# Tuning a nanobody against a response regulator receiver protein

The target was a response regulator receiver protein from Hyellaceae, possibly a single domain of it.

Target sequence: MTSRSLLLIDDNDDYTTLVKLVLEQDNNWRIITASTVKEGIAKAQLEKLDLILLDIVMPNLDGIAVYKMLKSKQATCSIPIIFLTAMIGMEKMVQSQVDADVEVMTKPMSIIILKNQITDRYNRYLSLS

Starting nanobody, numbered sequentially along the chain: QVQLQESGGGLVQAGGSLRLSCAASGSTSSILGMGWYRQAPGKEREFVAGIYVGGIKLYADSVKGRFTISRDNAKNTVYLQMNSLKPEDTAVYYCAVEDWRFLGSESSDPDEYLYWGQGTQVTVSS

Computed backbone of the complex, before any changes:
């Protein structure tokens, strides 16, 4: 079994529904979704996760604050996190506020490209650990 | 192969409306999604709107509430209704199609996964 569990924290339900539909087609990823910060943190503590994709901009709390919460907790601090944003050019801003090595992705139209980018970055993470 | 025919571009004053259409022909049975990108002079091509399997619609934040995407399945045609147009919407608009046959590919180059139209110019004057 090669399926890996990914938590997608993003308040756009249409986007999260589409990502789950497409990425689960070939059984490489199992997608868990959360549409709020509270739901995302709770699921990160309860699920056995391999990866978190975290939208940078959400109502009431930005993704950088969510990142810092997850890294401060023993239950979740070891889970790799990739930031996901609809805005081009956010990588350096996020890295300056978080960590120079944090992964940031821009949301593509193609969900197949998203799947390949997630897989490539996760495999790179595994090769470093 | 999928071939795309775009129409509906033109010149319009700010506050006006245009309707773009994109008809897909050829091997259309495995289309995952159809939609629109745009590219303004000196800028990168950016996503505008898409309609996907299950009727799921996505919009760029800059066009939400002003643009509406829809599809006529009988004609394999996607429409982009653009209302309340702004000078910032001036760009070449490209129809794009994503196909399920690419699911097993390992490339991350968007130009290898999308079928593209030739583009239609939209110009919004102030």

Every structure and binding effect here was predicted by computer, and none was measured.

## Trial 1: E98I

Compared with the starting baseline, E98I was computed to be strongly negative for binding. The binder's Glu98, in CDR3, had hydrogen-bonded to the target's Ser110 and the backbone of Ile111 and Ile112, while resting against Ser110 and Ile112. The variant could not be placed reliably on the target. A carboxylate is well suited to the exposed backbone NH groups at the start of a helix, so the likely problem was that isoleucine could not accept those bonds.

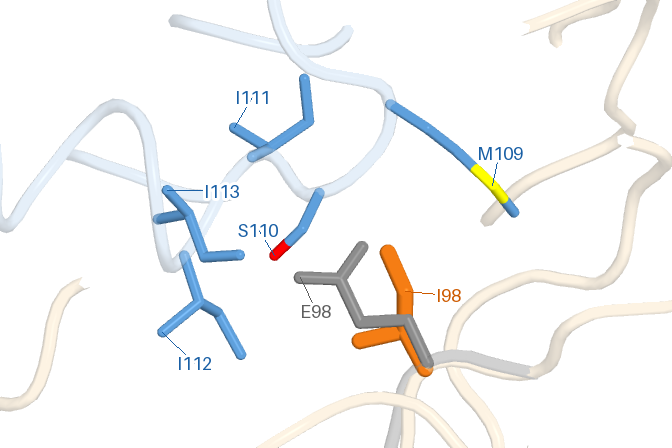
E98I overlaid on the earlier pose near target Ser110, Ile111 and Ile112, with the old side chain gray, the new one orange and target residues blue. Here and below, any dashes link polar atoms that lie close in one sampled model; the description keeps to bonds found in a majority of the models.

## Trial 2: E98L and L103E

The E98L/L103E variant was predicted to bind far less strongly than the baseline. No dependable pose emerged. Leucine removed the same Glu98 hydrogen bonds, while the second change put a charge on CDR3 residue 103, where leucine had touched the target's Lys115 and bonded to it through the backbone. Glutamate can pair with lysine, but any such benefit did not rescue this variant.

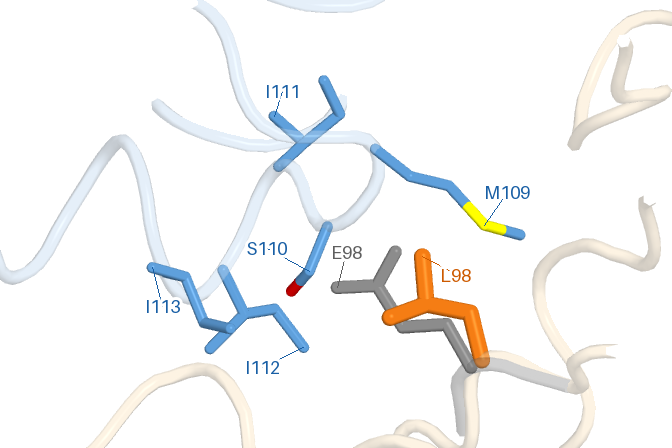
E98L superimposed on the earlier pose, with target Met109 through Ile113.

## Trial 3: A96W

A96W was predicted to bind more tightly than the baseline. Neither alanine nor tryptophan at this spot, at the base of CDR3, made steady contact with the target. Elsewhere, the binder's Phe47 lost touch with target Met109, its Leu58 with Leu18, and its Ser107 gave up a backbone hydrogen bond to Asn116.

The contacts did not explain the gain, though the large ring may have helped support the loop. Trp96 was carried forward in the new baseline.

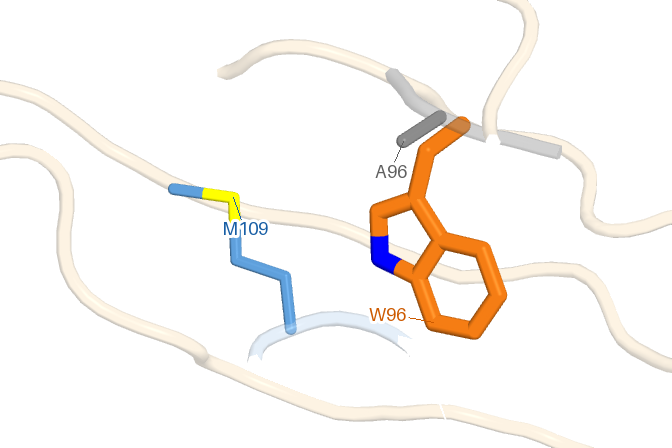
A96W shown with the target's Met109.

## Trial 4: L58N

Against the new baseline, L58N came out sharply negative for predicted binding. The binder's Leu58, in CDR2, had lain against the target's Asp14 and Tyr15, and with asparagine the model found no trustworthy arrangement. The two side chains are similar in size, which suggested that the nonpolar surface of leucine mattered beside the tyrosine ring.

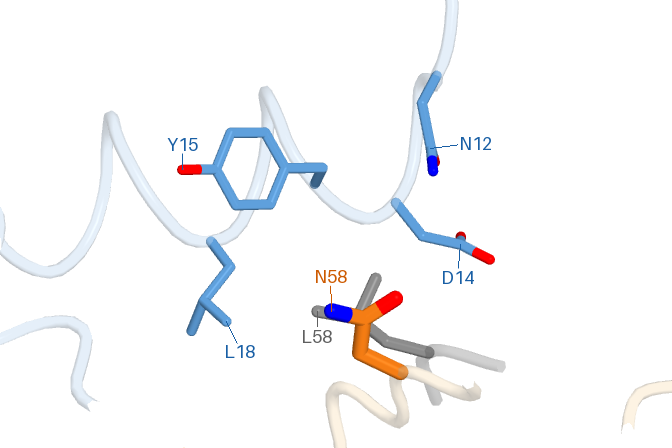
L58N with target Asn12, Asp14, Tyr15 and Leu18.

## Trial 5: W100A

The W100A variant was predicted to bind less strongly. The binder's Trp100, in CDR3, had covered Leu21, Val22 and Gln25 of the target, whereas alanine made no lasting contact. The nearby binder residue Leu103 also shifted its packing from Lys115 to Ile112. The likely cost was uncovering a largely hydrophobic helix face that a methyl group could not reach.

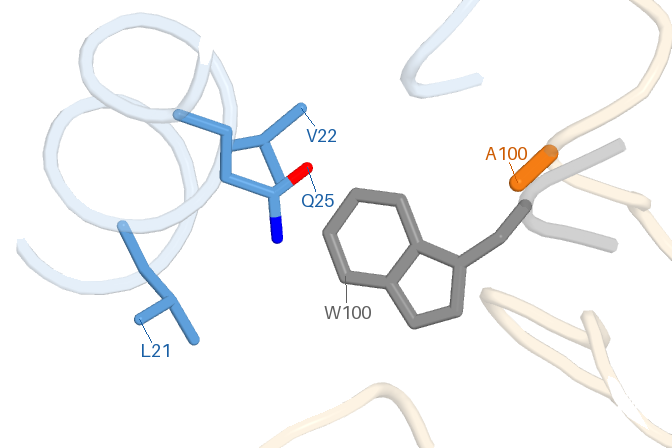
W100A beside target Leu21, Val22 and Gln25.

## Trial 6: V53G and E106Y

Together, V53G and E106Y were expected to bind much less tightly than the baseline. The binder's Val53, in CDR2, had sat against target Leu21, while its Glu106, in CDR3, only grazed Asn116. The variant had no reliable pose. Glycine removed a hydrophobic contact and may have loosened CDR2, but the bulky tyrosine could also have been responsible.

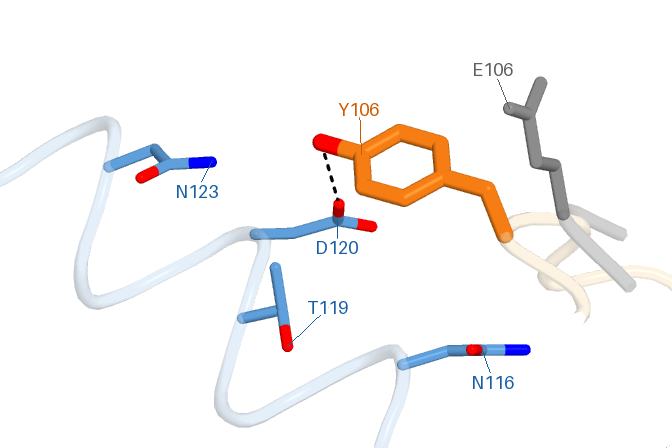
E106Y with target Asn116, Thr119, Asp120 and Asn123.

## Trial 7: L32N and K57I

The computed effect of L32N with K57I was strongly negative for binding. The binder's Leu32, in CDR1, had nestled against the target's Val22 and Ile112, bridging two helices, while Lys57 in CDR2 had merely brushed Asp14. The model could not settle on a binding mode. A polar amide between two greasy side chains was the more obvious suspect, although losing a positive charge near Asp14 might have contributed.

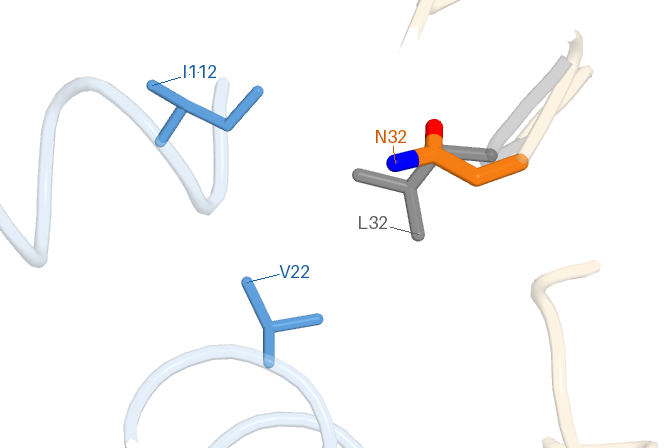
L32N overlaid on the earlier pose, next to target Val22 and Ile112.

## Trial 8: W100L

The W100L variant was modelled as binding more weakly than the baseline. Where tryptophan had spanned the target's Leu21, Val22 and Gln25, leucine made only glancing contact with Gln25. Taken with the alanine result, this suggested that hydrophobicity alone was insufficient and that the position needed the reach and breadth of a large ring.

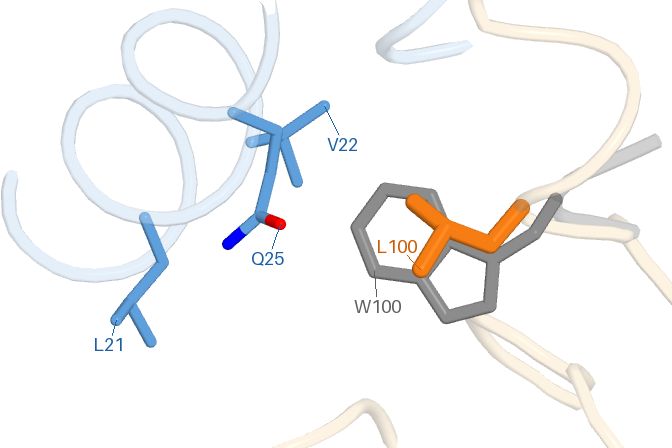
W100L alongside target Leu21, Val22 and Gln25.

## Trial 9: I56K

I56K was predicted to bind far less tightly. The binder's Ile56, in CDR2, had fitted against Asp14, Thr17 and Leu18 along the target helix, and the lysine variant gave no credible pose. Although Asp14 offered a possible salt bridge, the site seemed to depend more on a snug nonpolar fit, which a flexible, charged side chain would supply poorly.

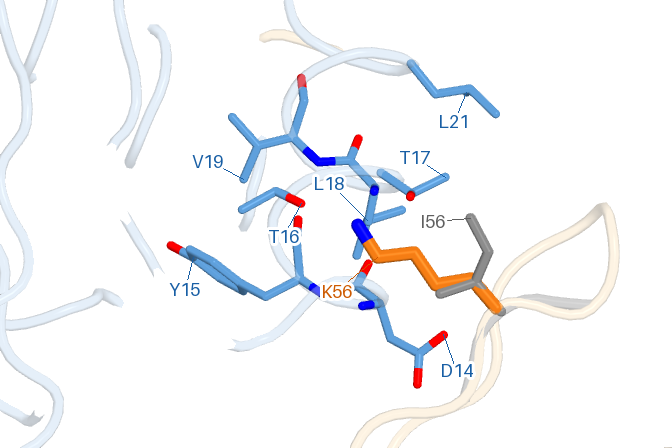
I56K superimposed on the earlier pose, with target residues including Asp14, Thr17 and Leu18.

## Trial 10: L32W

Relative to the baseline, L32W was computed to be negative for binding. The new tryptophan kept the contact with target Val22 and reached Leu18 and Ile111, but left Ile112. The binder's Leu58 also picked up Leu18, and its Leu103 picked up Gln25.

In exchange, the binder's Val53 came off Leu21, Trp100 came off Val22, and Glu98 lost its hydrogen bond to the Ile111 backbone. The ring appeared too large for the space, making contacts of its own while displacing its neighbours.

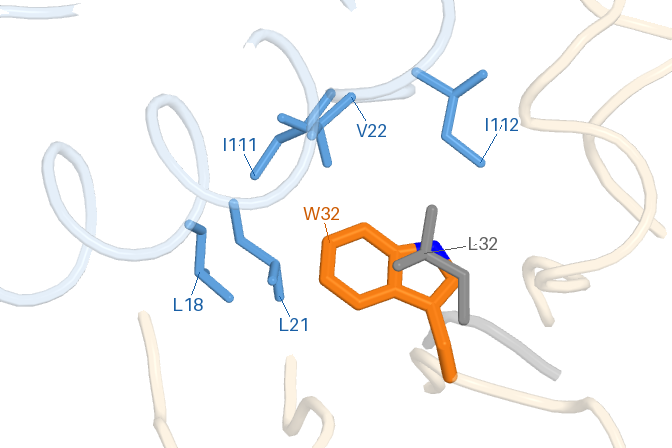
L32W among target Leu18, Leu21, Val22, Ile111 and Ile112.

## Trial 11: L32I and E98R

The L32I/E98R variant was expected to bind much less strongly. It could not be positioned on the target with any certainty. Isoleucine kept residue 32 hydrophobic for the target's Val22 and Ile112, but arginine put a positive hydrogen-bond donor where Glu98 had accepted bonds from the target backbone. That reversal could plausibly account for the result, so the trial said little about isoleucine at 32.

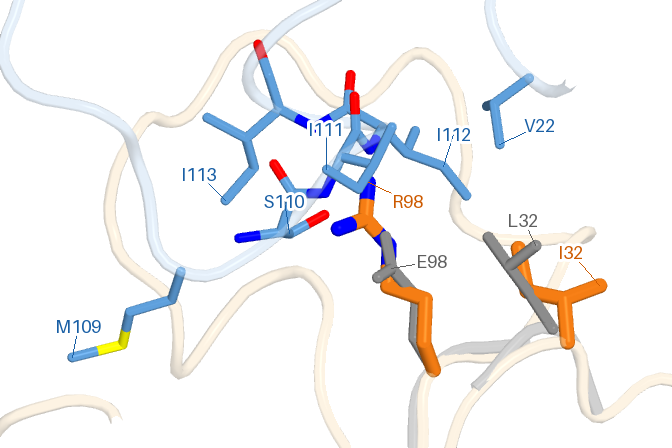
L32I and E98R overlaid on the earlier pose, with target Val22 and Met109 through Ile113.

## Trial 12: I56V and D109T

Pairing I56V with D109T was expected to weaken binding greatly. Valine still touched the target's Asp14 and Leu18 but no longer reached Thr17. The binder's CDR3 residue 109 only skimmed target Ile113, whether aspartate or threonine. Elsewhere on the binder, Trp100 lost Leu21, Trp96 gained target Met109, and Ser107 recovered its backbone bond to Asn116.

These modest shifts did not readily explain so large a drop. A looser fit at 56 or an altered CDR3 shape could each have played a part.

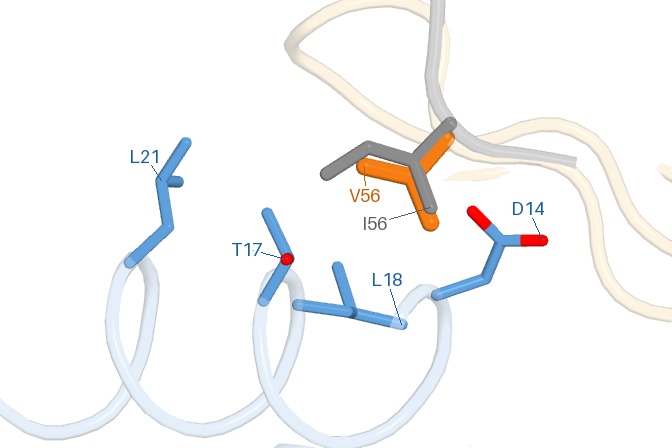
I56V with target Asp14, Thr17, Leu18 and Leu21.

## Trial 13: Y52R and L58I

In the computed comparison, Y52R with L58I was heavily negative for binding. Both changes were in CDR2, where Tyr52 had rested on the target's Leu18 and Leu58 on Asp14 and Tyr15. No convincing pose was found. Arginine brought a charge to a hydrophobic contact, and isoleucine moved a branch closer to the backbone, so either could have spoiled the fit.

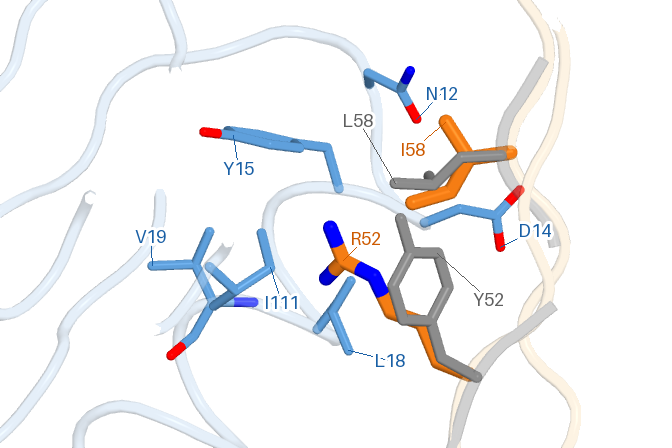
Y52R and L58I superimposed on the earlier pose, with target residues including Asp14, Tyr15 and Leu18.

## Trial 14: L58R

The L58R variant was modelled as binding far more weakly. Arginine abandoned the target's Asp14 and Tyr15 and instead hydrogen-bonded to the backbone of Pro108 and Met109. The binder's Leu103 gained Gln25, while its Trp100 lost Leu21. The new bonds apparently did not repay the lost packing, which agreed with the asparagine result in pointing to a nonpolar residue here.

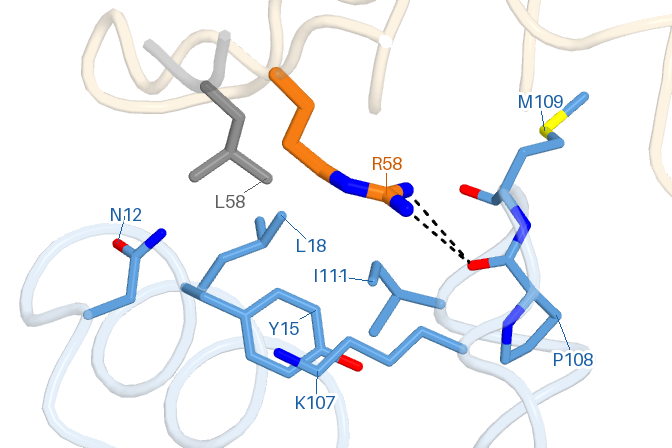
L58R with target residues including Tyr15, Pro108 and Met109.

## Trial 15: Y52D and L58V

Y52D combined with L58V was predicted to bind much less tightly than the baseline. The nanobody took up a different pose. There, valine touched the target's Asp14, Tyr15 and Met109, while aspartate lay only loosely near Leu18 and Met109. Losing the aromatic cover over Leu18 was a plausible cause, but the shorter side chain at 58 could not be ruled out.

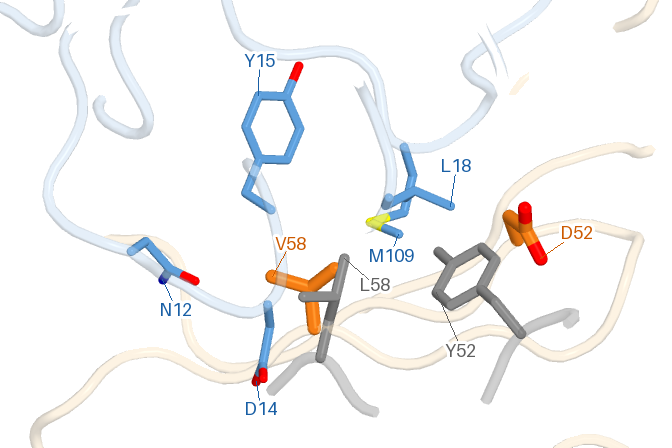
Y52D and L58V with target Asp14, Tyr15, Leu18 and Met109.

## Trial 16: L103F and Y113L

L103F with Y113L was computed to be positive for binding against the baseline. In CDR3, Leu103 had packed only against the target's Lys115. Phenylalanine spread across Val22, Gln25, Asp26, Ile112 and Lys115, and made a backbone hydrogen bond to Lys115. The binder's Leu113 kept the contact with target Ile113, but gave up the tyrosine's packing on Ile112 and hydrogen bond to Asn116. The binder's Ser107 regained its backbone bond to Asn116.

The phenyl ring bridging two target helices was an attractive explanation, though neither change was tried alone. Both were kept.

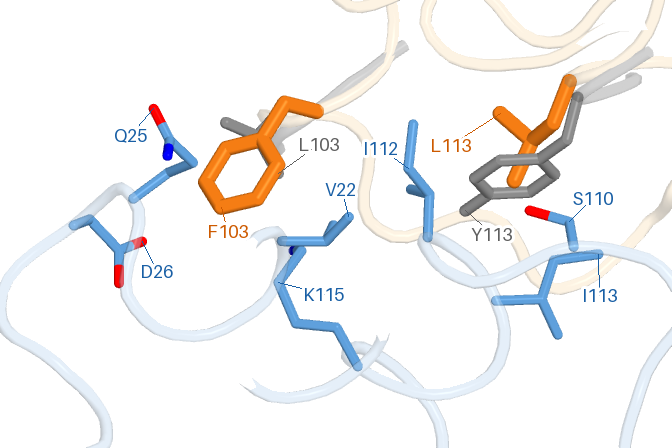
L103F and Y113L with target Val22, Gln25, Asp26, Ile112, Ile113 and Lys115.

## The resulting design

The best design carried A96W, L103F and Y113L. It was predicted to bind far better than the starting nanobody, and its interface was modelled with confidence.

Final sequence: QVQLQESGGGLVQAGGSLRLSCAASGSTSSILGMGWYRQAPGKEREFVAGIYVGGIKLYADSVKGRFTISRDNAKNTVYLQMNSLKPEDTAVYYCWVEDWRFFGSESSDPDELLYWGQGTQVTVSS

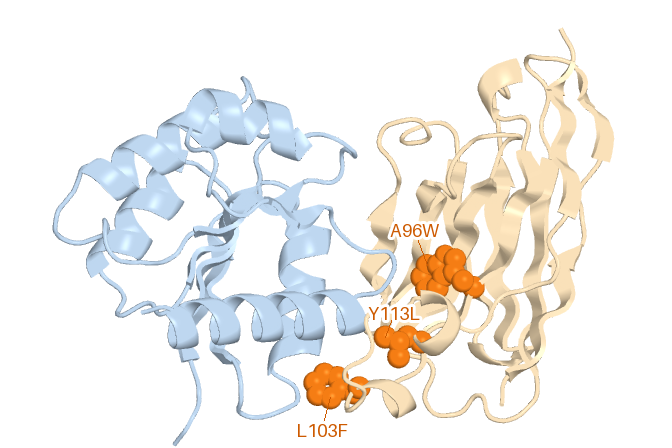
The whole final complex, with the target pale blue, the binder pale orange and the side chains that differ from the start as orange spheres.

## What this target wants from a binder

The predictions favored hydrophobic cover over the target's Leu18, Leu21, Val22 and Ile112, anchored by a polar contact at Ser110 to Ile112. Glutamate at binder position 98 supplied that anchor, and every variant lacking it lost a reliable pose.

Around it, the models preferred a medium-sized aliphatic residue at binder position 32, isoleucine at 56, leucine at 58 and the broad tryptophan ring at 100. Tyr52 and Val53 also looked worth keeping, though they were only changed in pairs. Trp96 helped without steady target contact, and Phe103 with Leu113 helped as a pair. In the final model, the binder's Tyr37, Arg45, Pro110 and Trp116 surrounded target Met109, and the backbone of its Ser105 and Ser107 bonded to Asn116.

The predictions argued against polar or charged side chains at 56 and 58, even with Asp14 close by, and against shrinking 100 or crowding 32. New contacts were a poor bargain when they came at the expense of the existing fit.